Mutating an antibody Fv against a Streptomyces PTS sugar transporter

The target is a PTS sugar transporter from Streptomyces, possibly one domain of it: MPDPEENAPDIDGIIKGLGGPENVQDSSTHNHDLLVVVRDVSLVDEGALKAAGAAKVSRHSETSSFKIAIGPDVDAVVWAIES

The starting Fv, numbered sequentially along each chain, is: VH: EVQLQQSGPELVKPGASVKVSCKASGYTSTYNAAYWVKQNHGESLEWIAYISAILGRSFYNQKFQGKATVTLDKSSSTAFMHLNSLTSEDSAVYYCARAYGYYLFWGQGTLVTVSA VL: QAVVTQESALTTSPGETVTLTCRSSTGAVTDGHRANWVQEKPDHLFSGLIGVTNYRAPGVPARFSGSLTGDKAVLTITGAQTEDEAIYFCALWYNKRWVFGGGTKLTVL

Folding the sequences together gives this model.
């Protein structure tokens, strides 16, 4: 069986795609989606997020909130980001 | 590879304060959280507090609200826990645990003894 | 107030498979409870084994695995070794606070 870590999203890549650790204001989950509030939306790199393991990236309307489709590992991802 | 070093044991009188440190090495990121845990008489574990470097926030077990204050010095990768107004009930071994990626690494513990 | 319950003691033999459980008083344990497993060996040596249900820490032997089974978080030791004799704690996350179980003393005879 594959090691769970072997298939896990690249945490450093996700944080970089969110514009770095200083750009993250808040995070949470809903179903299999990572919900993130950022300080500067212009620093969010959707291509980098997808390269790090996100399936889809959506911005909530005109807010600084993003919805990032992660899948079943999302709770581990949010813990790793907040930790 | 990640190594945590906590400050040495403390023997103090009731009413004193202590500041326990927890330095991380072998990891270059300054953005890792710290968890603080109390072990009572070598038995049960109690979570005290958690400070998130990324969120810039701390969360406290209500039982330790006002007793413990946690901080993080990102430049030295050192977490701190300040315990005030110590009583004999605060005598315990205190652990820090630091996160890296999907994992949590534990320090060696700091014995705090409060004796009249 | 949530209570996290673990077996107080279990006995196994070298080579046997043993399962340790972690139950929440509030209902089924999910990935949202971020179940963590921690090993305490003599002289207060704590090692993180499992992060968030099944994420095995670097350097932890492959015989240790975590899962959700039924309503519980489970730590499985497949082919227990004498050096696995220790106390095993689980901790569950309840939105802004962590709660530890009482720990399971595992004896390997």
């Amino acid at each position: 069986m594959p090691d769970p870590e072997e298939n896990a999203p690249d945490i450093d890549g996700i944080i970089k795609g969110l514009g770095g650790p200083e750009n993250v204001q808040d995070s949470s989950t809903h179903n299999h989606d990572l919900l993130v509030v950022v300080r500067d939306v212009s620093l969010v790199d959707e291509g980098a997020l997808k390269a790090a393991g996100a399936a889809k990236v959506s911005r909530h309307s005109e807010t600084s909130s993003f919805k990032i489709a992660i899948g079943p590992d999302v709770d581990a991802v949010v813990w790793a980001i907040e930790s | 590879e990640v190594q945590l070093q906590q400050s040495g044991p403390e023997l103090v009188k009731p009413g004193a304060s202590v500041k326990v440190s927890c330095k991380a090495s072998g990891y270059t990121s300054t953005y890792n959280a710290a968890y603080w845990v109390k072990q009572n008489h070598g038995e049960s574990l109690e979570w005290i507090a958690y400070i998130s470097a990324i969120l810039g926030r701390s969360f406290y077990n209500q039982k330790f609200q006002g007793k413990a204050t946690v901080t993080l010095d990102k430049s030295s990768s050192t977490a701190f826990m300040h315990l005030n107004s110590l009583t004999s009930e605060d005598s315990a071994v205190y652990y820090c645990a630091r996160a890296y990626g999907y994992y949590l690494f534990w320090g060696q513990g700091t014995l705090v003894t409060v004796s009249a | 107030q949530a209570v996290v319950t673990q077996e107080s003691a279990l006995t196994t033999s070298p080579g046997e498979t043993v399962t340790l459980t972690c139950r929440s008083s509030t209902g089924a344990v999910t990935d949202g409870h971020r179940a963590n497993w921690v090993q305490e060996k003599p002289d207060h040596l704590f090692s993180g084994l499992i992060g968030v249900t099944n994420y095995r820490a670097p350097g932890v032997p492959a015989r240790f695995s975590g899962s959700l089974t039924g309503d519980k978080a489970v730590l499985t030791i497949t082919g227990a070794q004498t050096e696995d004799e220790a106390i095993y704690f689980c901790a569950l996350w309840y939105n802004k606070r962590w709660v530890f179980g009482g720990g399971t003393k595992l004896t390997v005879l």

All structures and binding effects here are computed predictions rather than measurements.

The first mutant combines heavy tyrosine 35 to aspartate, leucine 55 to isoleucine and alanine 99 to threonine, and is disfavored by the calculation. In the parent sequence, heavy Tyr35 hydrogen-bonds to target Trp79 and Ser83, heavy Leu55 lies against target Asp26 and Glu82, and heavy Ala99 meets target Ser83. The mutant cannot be placed reliably, so the cause stays open.

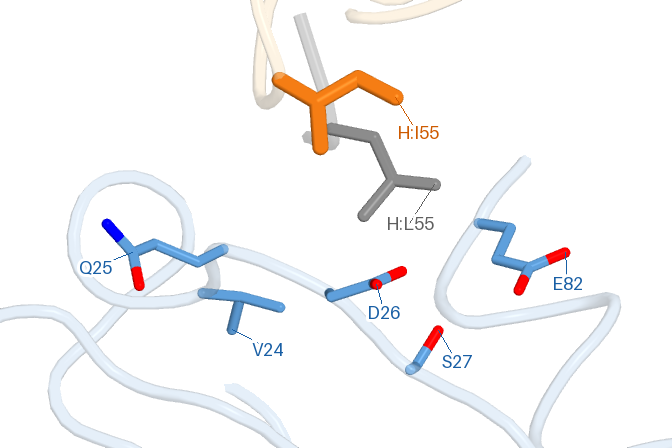
Heavy leucine 55 to isoleucine is overlaid on the parent pose near target Asp26 and Glu82, with the old side chain gray, the new orange and the target blue. Dashes in these pictures mark polar contacts in a single prediction; a bond that most other predictions lack is treated as absent in the text.

Changing heavy alanine 99 to glycine, glycine 101 to leucine and tyrosine 102 to asparagine has a strongly negative predicted effect. No dependable pose emerges. The lost CDR-H3 tyrosine covers target Ala8, Ile11, Ala76, Val77 and Ala80, a nonpolar patch that asparagine probably fills poorly, though the other mutations may contribute.

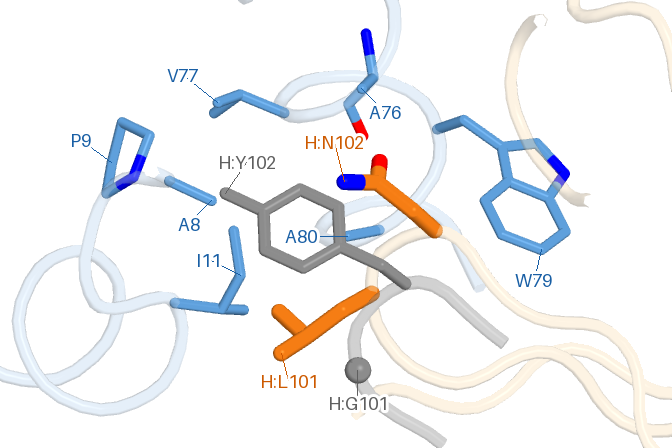
Heavy tyrosine 102 to asparagine and glycine 101 to leucine, overlaid on the parent pose near target Ile11 and Ala80.

With heavy tyrosine 35 to valine and tyrosine 50 to histidine, the prediction hardly moves, and the parent sequence stays. Valine gives up the hydrogen bonds to target Trp79 and Ser83, while histidine keeps a bond to the target Glu82 backbone and adds contact with Ser83, perhaps compensating.

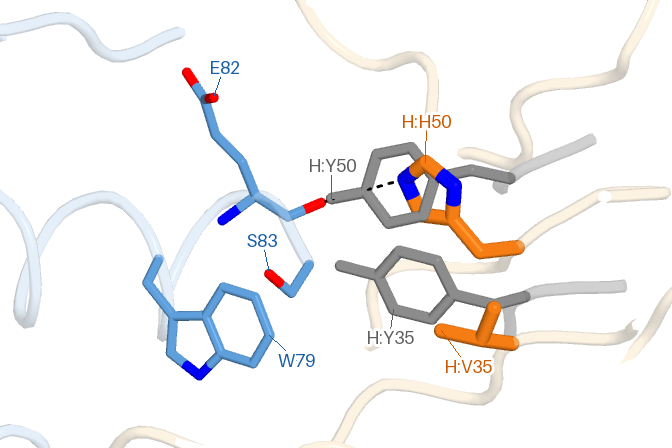
Heavy tyrosine 50 to histidine and tyrosine 35 to valine, with target Trp79, Glu82 and Ser83.

Heavy glycine 101 to lysine is favored by the calculation. The glycine only grazes target Trp79 and Ala80, whereas lysine reaches target Ile11, although heavy Tyr102 loses contact with target Ile11 and Val77. A long side chain here plausibly uses surface that glycine cannot reach. This mutant becomes the parent sequence.

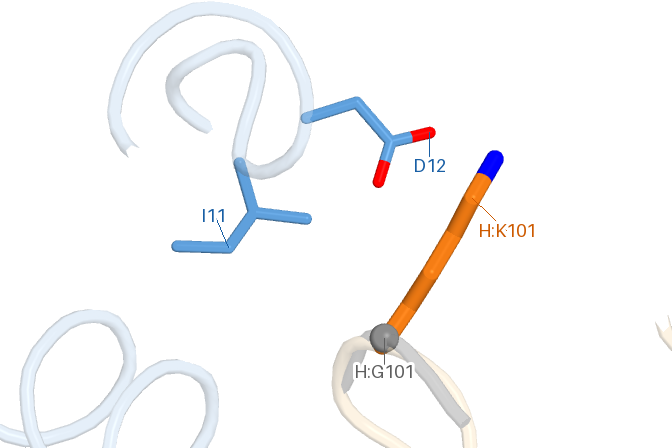
Heavy glycine 101 to lysine, with target Ile11 and Asp12.

Light tyrosine 55 to phenylalanine, in CDR-L2, is predicted to be about neutral and is not kept. Removing the hydroxyl costs a hydrogen bond to target Asp73, but the ring still rests on target Ala8 and Ala76 and also touches Glu5 and Asp73. Meanwhile heavy Tyr102 takes target Ile11 back from heavy Lys101.

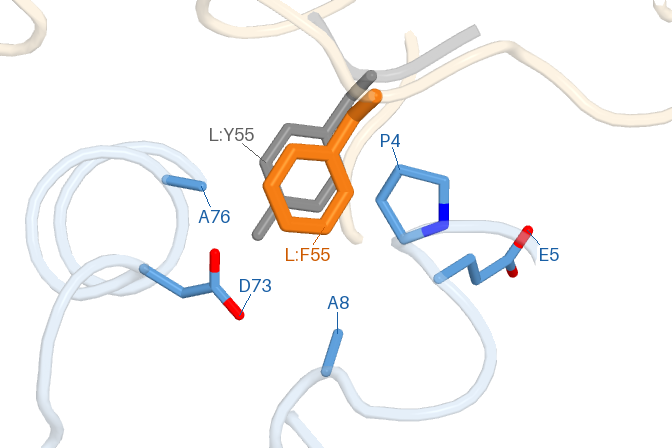
Light tyrosine 55 to phenylalanine, with target Ala8, Asp73 and Ala76.

For heavy tyrosine 31 to threonine with tyrosine 50 to tryptophan, the predicted effect is negative. Heavy Tyr31 sits against target Pro21 and Glu22 and hydrogen-bonds to the latter, while threonine makes no lasting contact. The tryptophan, like the tyrosine it replaces, merely brushes target Glu82, and heavy Tyr35 and Ala99 lose interactions with target Ser83. Gains elsewhere apparently fall short of these losses.

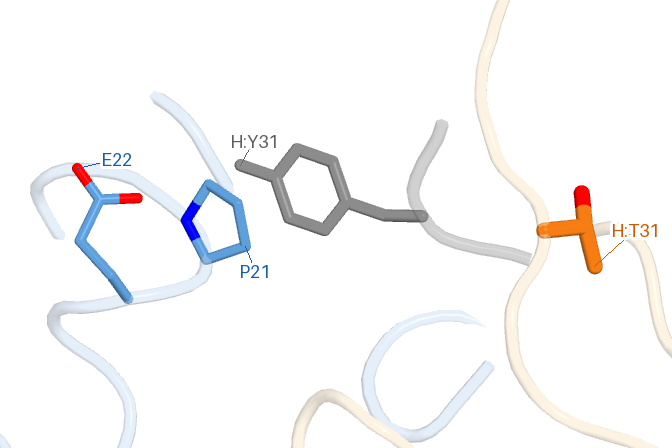
Heavy tyrosine 31 to threonine, with target Pro21 and Glu22.

The calculation disfavors light valine 52 to isoleucine. Valine fits against target Asp75, Ala76 and Trp79; isoleucine loses Asp75, and the hydrogen bond from heavy Tyr31 to target Glu22 also disappears. The extra bulk may shift the Fv on this helix.

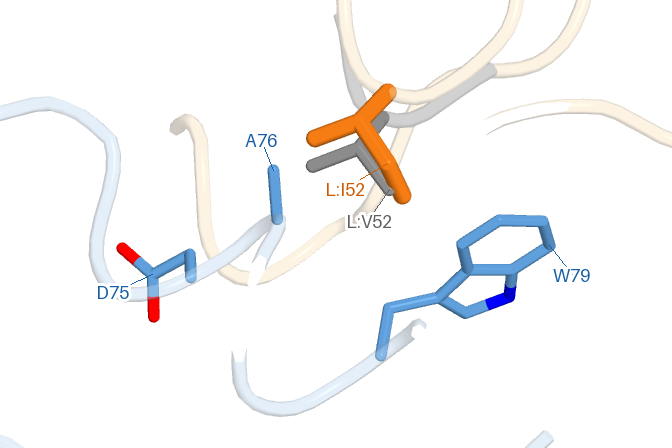
Light valine 52 to isoleucine, with target Asp75, Ala76 and Trp79.

Heavy tyrosine 31 to tryptophan together with light arginine 34 to glutamate is strongly disfavored by the calculation. The arginine lies on target Trp79 and forms a salt bridge with Glu82, so a glutamate could be repelled. Without a trustworthy pose, that cannot be separated from disturbing heavy Tyr31 at target Pro21 and Glu22.

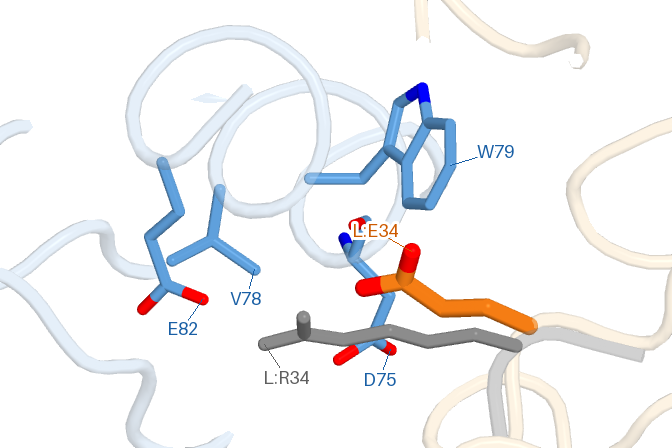
Light arginine 34 to glutamate, overlaid on the parent pose near target Asp75, Trp79 and Glu82.

Pairing heavy tyrosine 102 to phenylalanine with light arginine 34 to histidine has a positive predicted effect. Phenylalanine keeps target Ala8 and Ala76 but loses Ala80 and a hydrogen bond to the Pro9 backbone. Histidine trades the salt bridge with target Glu82 for a bond to the Asp75 backbone, and nestles against Asp75, Val78 and Trp79. Heavy Tyr50 now hydrogen-bonds to target Glu82, possibly easing that trade. Neither mutation can be credited alone, and both enter the parent sequence.

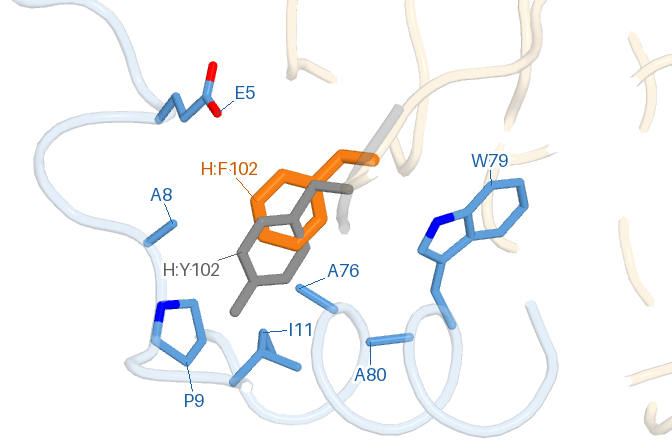
Heavy tyrosine 102 to phenylalanine, with target Ala8, Pro9, Ala76 and Ala80.

The predicted effect of light asparagine 36 to tryptophan plus lysine 96 to histidine is negative. Either residue at light 36 touches target Trp79. Light Lys96, however, forms salt bridges with target Asp26 and Glu82, whereas histidine offers only a hydrogen bond to Glu82. Losing the charge between these carboxylates is a likely contributor.

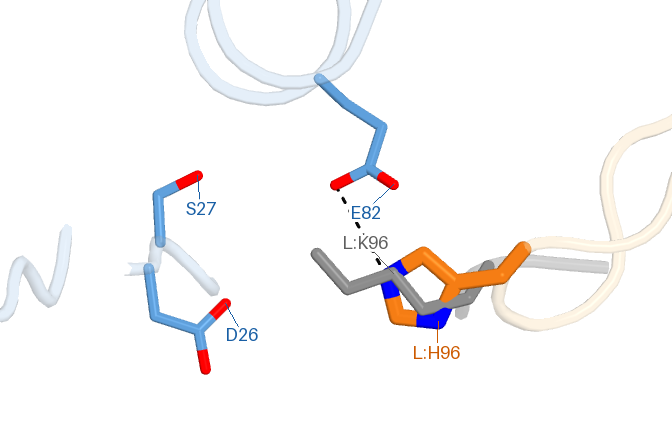
Light lysine 96 to histidine, with target Asp26, Ser27 and Glu82.

Light tyrosine 55 to phenylalanine, made in the current parent sequence, is disfavored by the calculation. The ring keeps target Pro4, Glu5, Ala8 and Ala76 but loses the Asp73 hydrogen bond, and heavy Leu55 comes away from target Val24 and Gln25. The same bond was dispensable earlier, so the surrounding interface seems to set the cost.

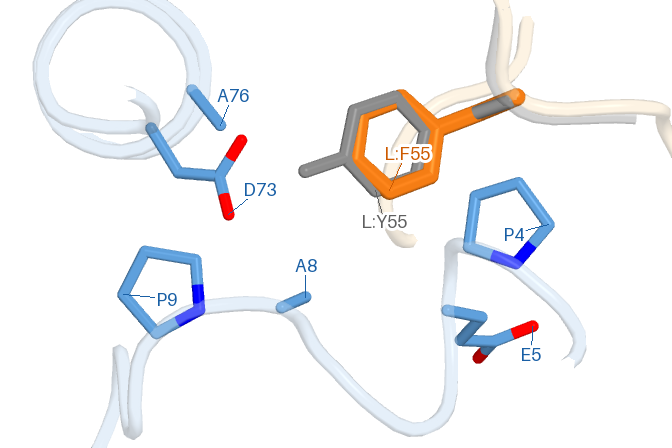
Light tyrosine 55 to phenylalanine, with target Pro4, Glu5 and Asp73.

A mutant carrying heavy alanine 99 to glycine, light tyrosine 55 to phenylalanine and light tryptophan 98 to valine is favored by the calculation. Glycine scarcely reaches target Ser83, valine lets go of target Trp79, and phenylalanine settles on target Ala8, Pro9 and Ala76. Heavy Asn32 gains hydrogen bonds to the target backbone at Ala80 and Ile81, while heavy Tyr50 and Ser52 lose contacts. The smaller side chains may let the helix reseat, though their separate roles are untested. All three mutations pass into the parent sequence.

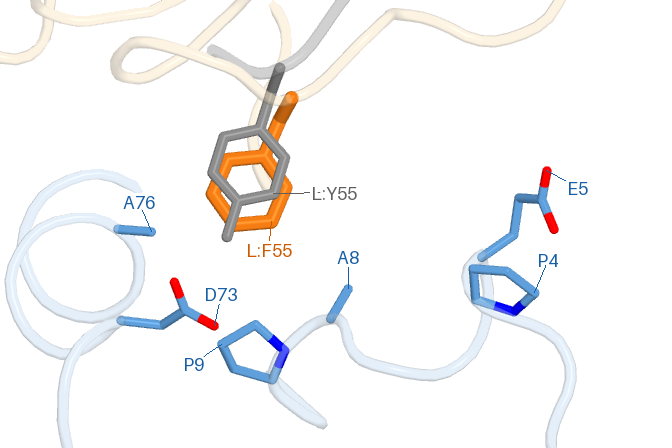
Light tyrosine 55 to phenylalanine, with target Ala8, Pro9 and Ala76.

Together, heavy isoleucine 54 to phenylalanine, tyrosine 100 to arginine and leucine 104 to glutamine have a large negative predicted effect. In the parent sequence, heavy Ile54 fits against target Pro21, Val24 and Ile81, heavy Leu104 meets target Trp79, and heavy Tyr100 skims target Ser83. Added bulk or polarity could spoil the nonpolar contacts, but the model is too uncertain to tell.

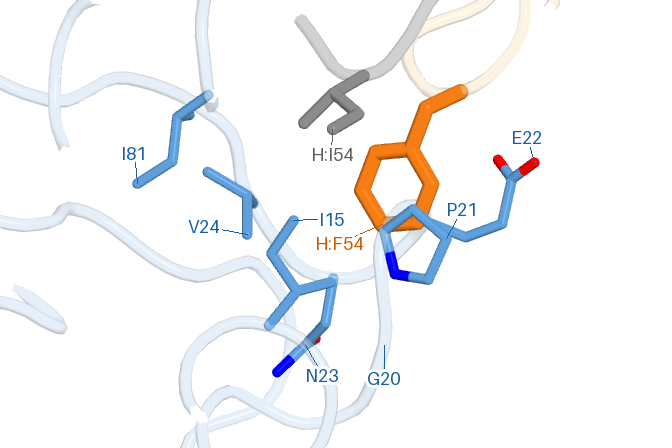
Heavy isoleucine 54 to phenylalanine, overlaid on the parent pose near target Pro21, Val24 and Ile81.

The calculation strongly disfavors heavy phenylalanine 102 to aspartate. The ring spans target Ala8, Pro9, Ile11, Ala76 and Ala80, whereas aspartate makes only glancing contact with Ala76 and Trp79. The parent's salt bridge from heavy Lys101 to target Asp12 goes too. This single mutation suggests that a short, charged group cannot substitute for a ring on this hydrophobic patch.

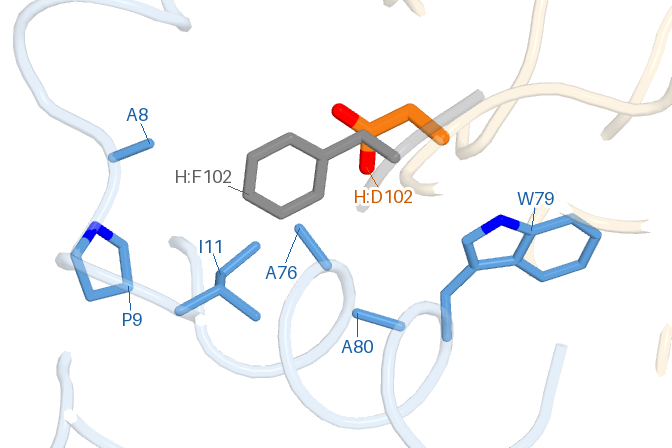
Heavy phenylalanine 102 to aspartate, with target Ala8, Ile11, Ala76 and Ala80.

For heavy arginine 57 to phenylalanine with leucine 104 to phenylalanine, the predicted effect is strongly negative. The former removes a salt bridge to target Asp26, and the latter may crowd target Trp79. No reliable pose distinguishes these explanations.

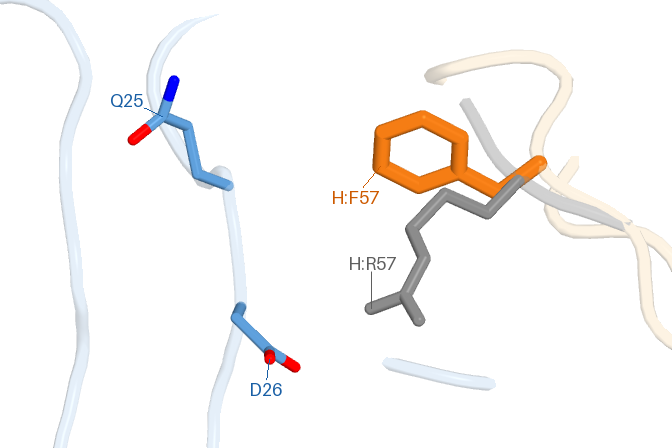
Heavy arginine 57 to phenylalanine, overlaid on the parent pose near target Gln25 and Asp26.

Light glycine 32 to serine leaves the prediction essentially unchanged and is not retained. Both residues only brush target Asp75, so the hydroxyl appears to add little.

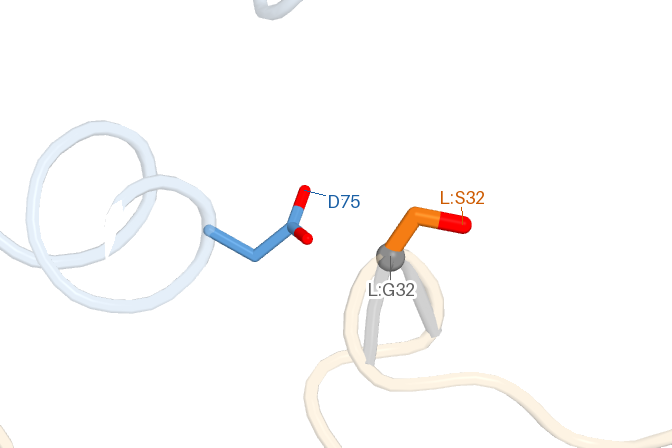
Light glycine 32 to serine, with target Asp75.

Heavy lysine 101 to tyrosine with light valine 52 to proline comes out about level in the calculation, so the parent sequence stands. Tyrosine replaces the salt bridge to target Asp12 with a hydrogen bond and lies against Ile11 and Asp12, plausibly an even exchange. Proline preserves valine's contacts with target Ala76 and Trp79.

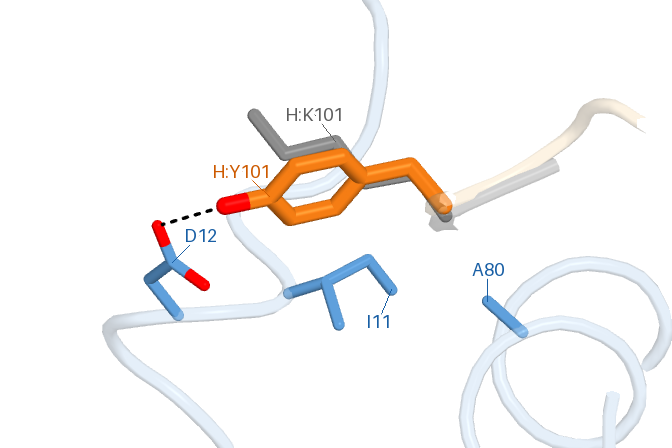
Heavy lysine 101 to tyrosine, with target Ile11, Asp12 and Ala80.

The best design, strongly favored over the start by the calculation, carries heavy Gly99, Lys101 and Phe102 with light His34, Phe55 and Val98: VH: EVQLQQSGPELVKPGASVKVSCKASGYTSTYNAAYWVKQNHGESLEWIAYISAILGRSFYNQKFQGKATVTLDKSSSTAFMHLNSLTSEDSAVYYCARGYKFYLFWGQGTLVTVSA VL: QAVVTQESALTTSPGETVTLTCRSSTGAVTDGHHANWVQEKPDHLFSGLIGVTNFRAPGVPARFSGSLTGDKAVLTITGAQTEDEAIYFCALWYNKRVVFGGGTKLTVL

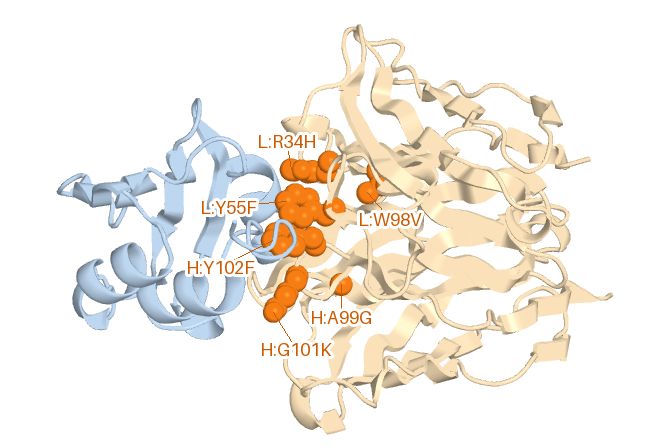
The final complex, with the target pale blue, the binder pale orange and side chains that differ from the start as orange spheres.

The predictions favor a binder that covers this target's nonpolar patches and meets its acids with positive charge. In the confidently modelled final interface, aromatic rings at heavy 102 and light 55 share the surface around target Ala8, Pro9 and Ala76. Heavy Leu104 and light His34, Val52 and Trp93 surround target Trp79, while aliphatic heavy Ile54 covers target Pro21, Val24 and Ile81. Polar heavy Asn32, Tyr35 and Ser52 hydrogen-bond to the target's C-terminal residues. Basic side chains at heavy 57 and light 96 pair with target Asp26, the latter also with Glu82, and heavy 101 seems to suit a long side chain reaching target Ile11 or Asp12.

The calculations argue against aspartate at heavy 102 and isoleucine at light 52. Less directly, from combined mutations, they discourage an acid at light 34, removing the charges at heavy 57 or light 96, and bulkier or polar replacements at heavy 54 and 104. Smaller residues at heavy 99 and light 98 are favored as a set with light Phe55, which brings no predicted gain alone.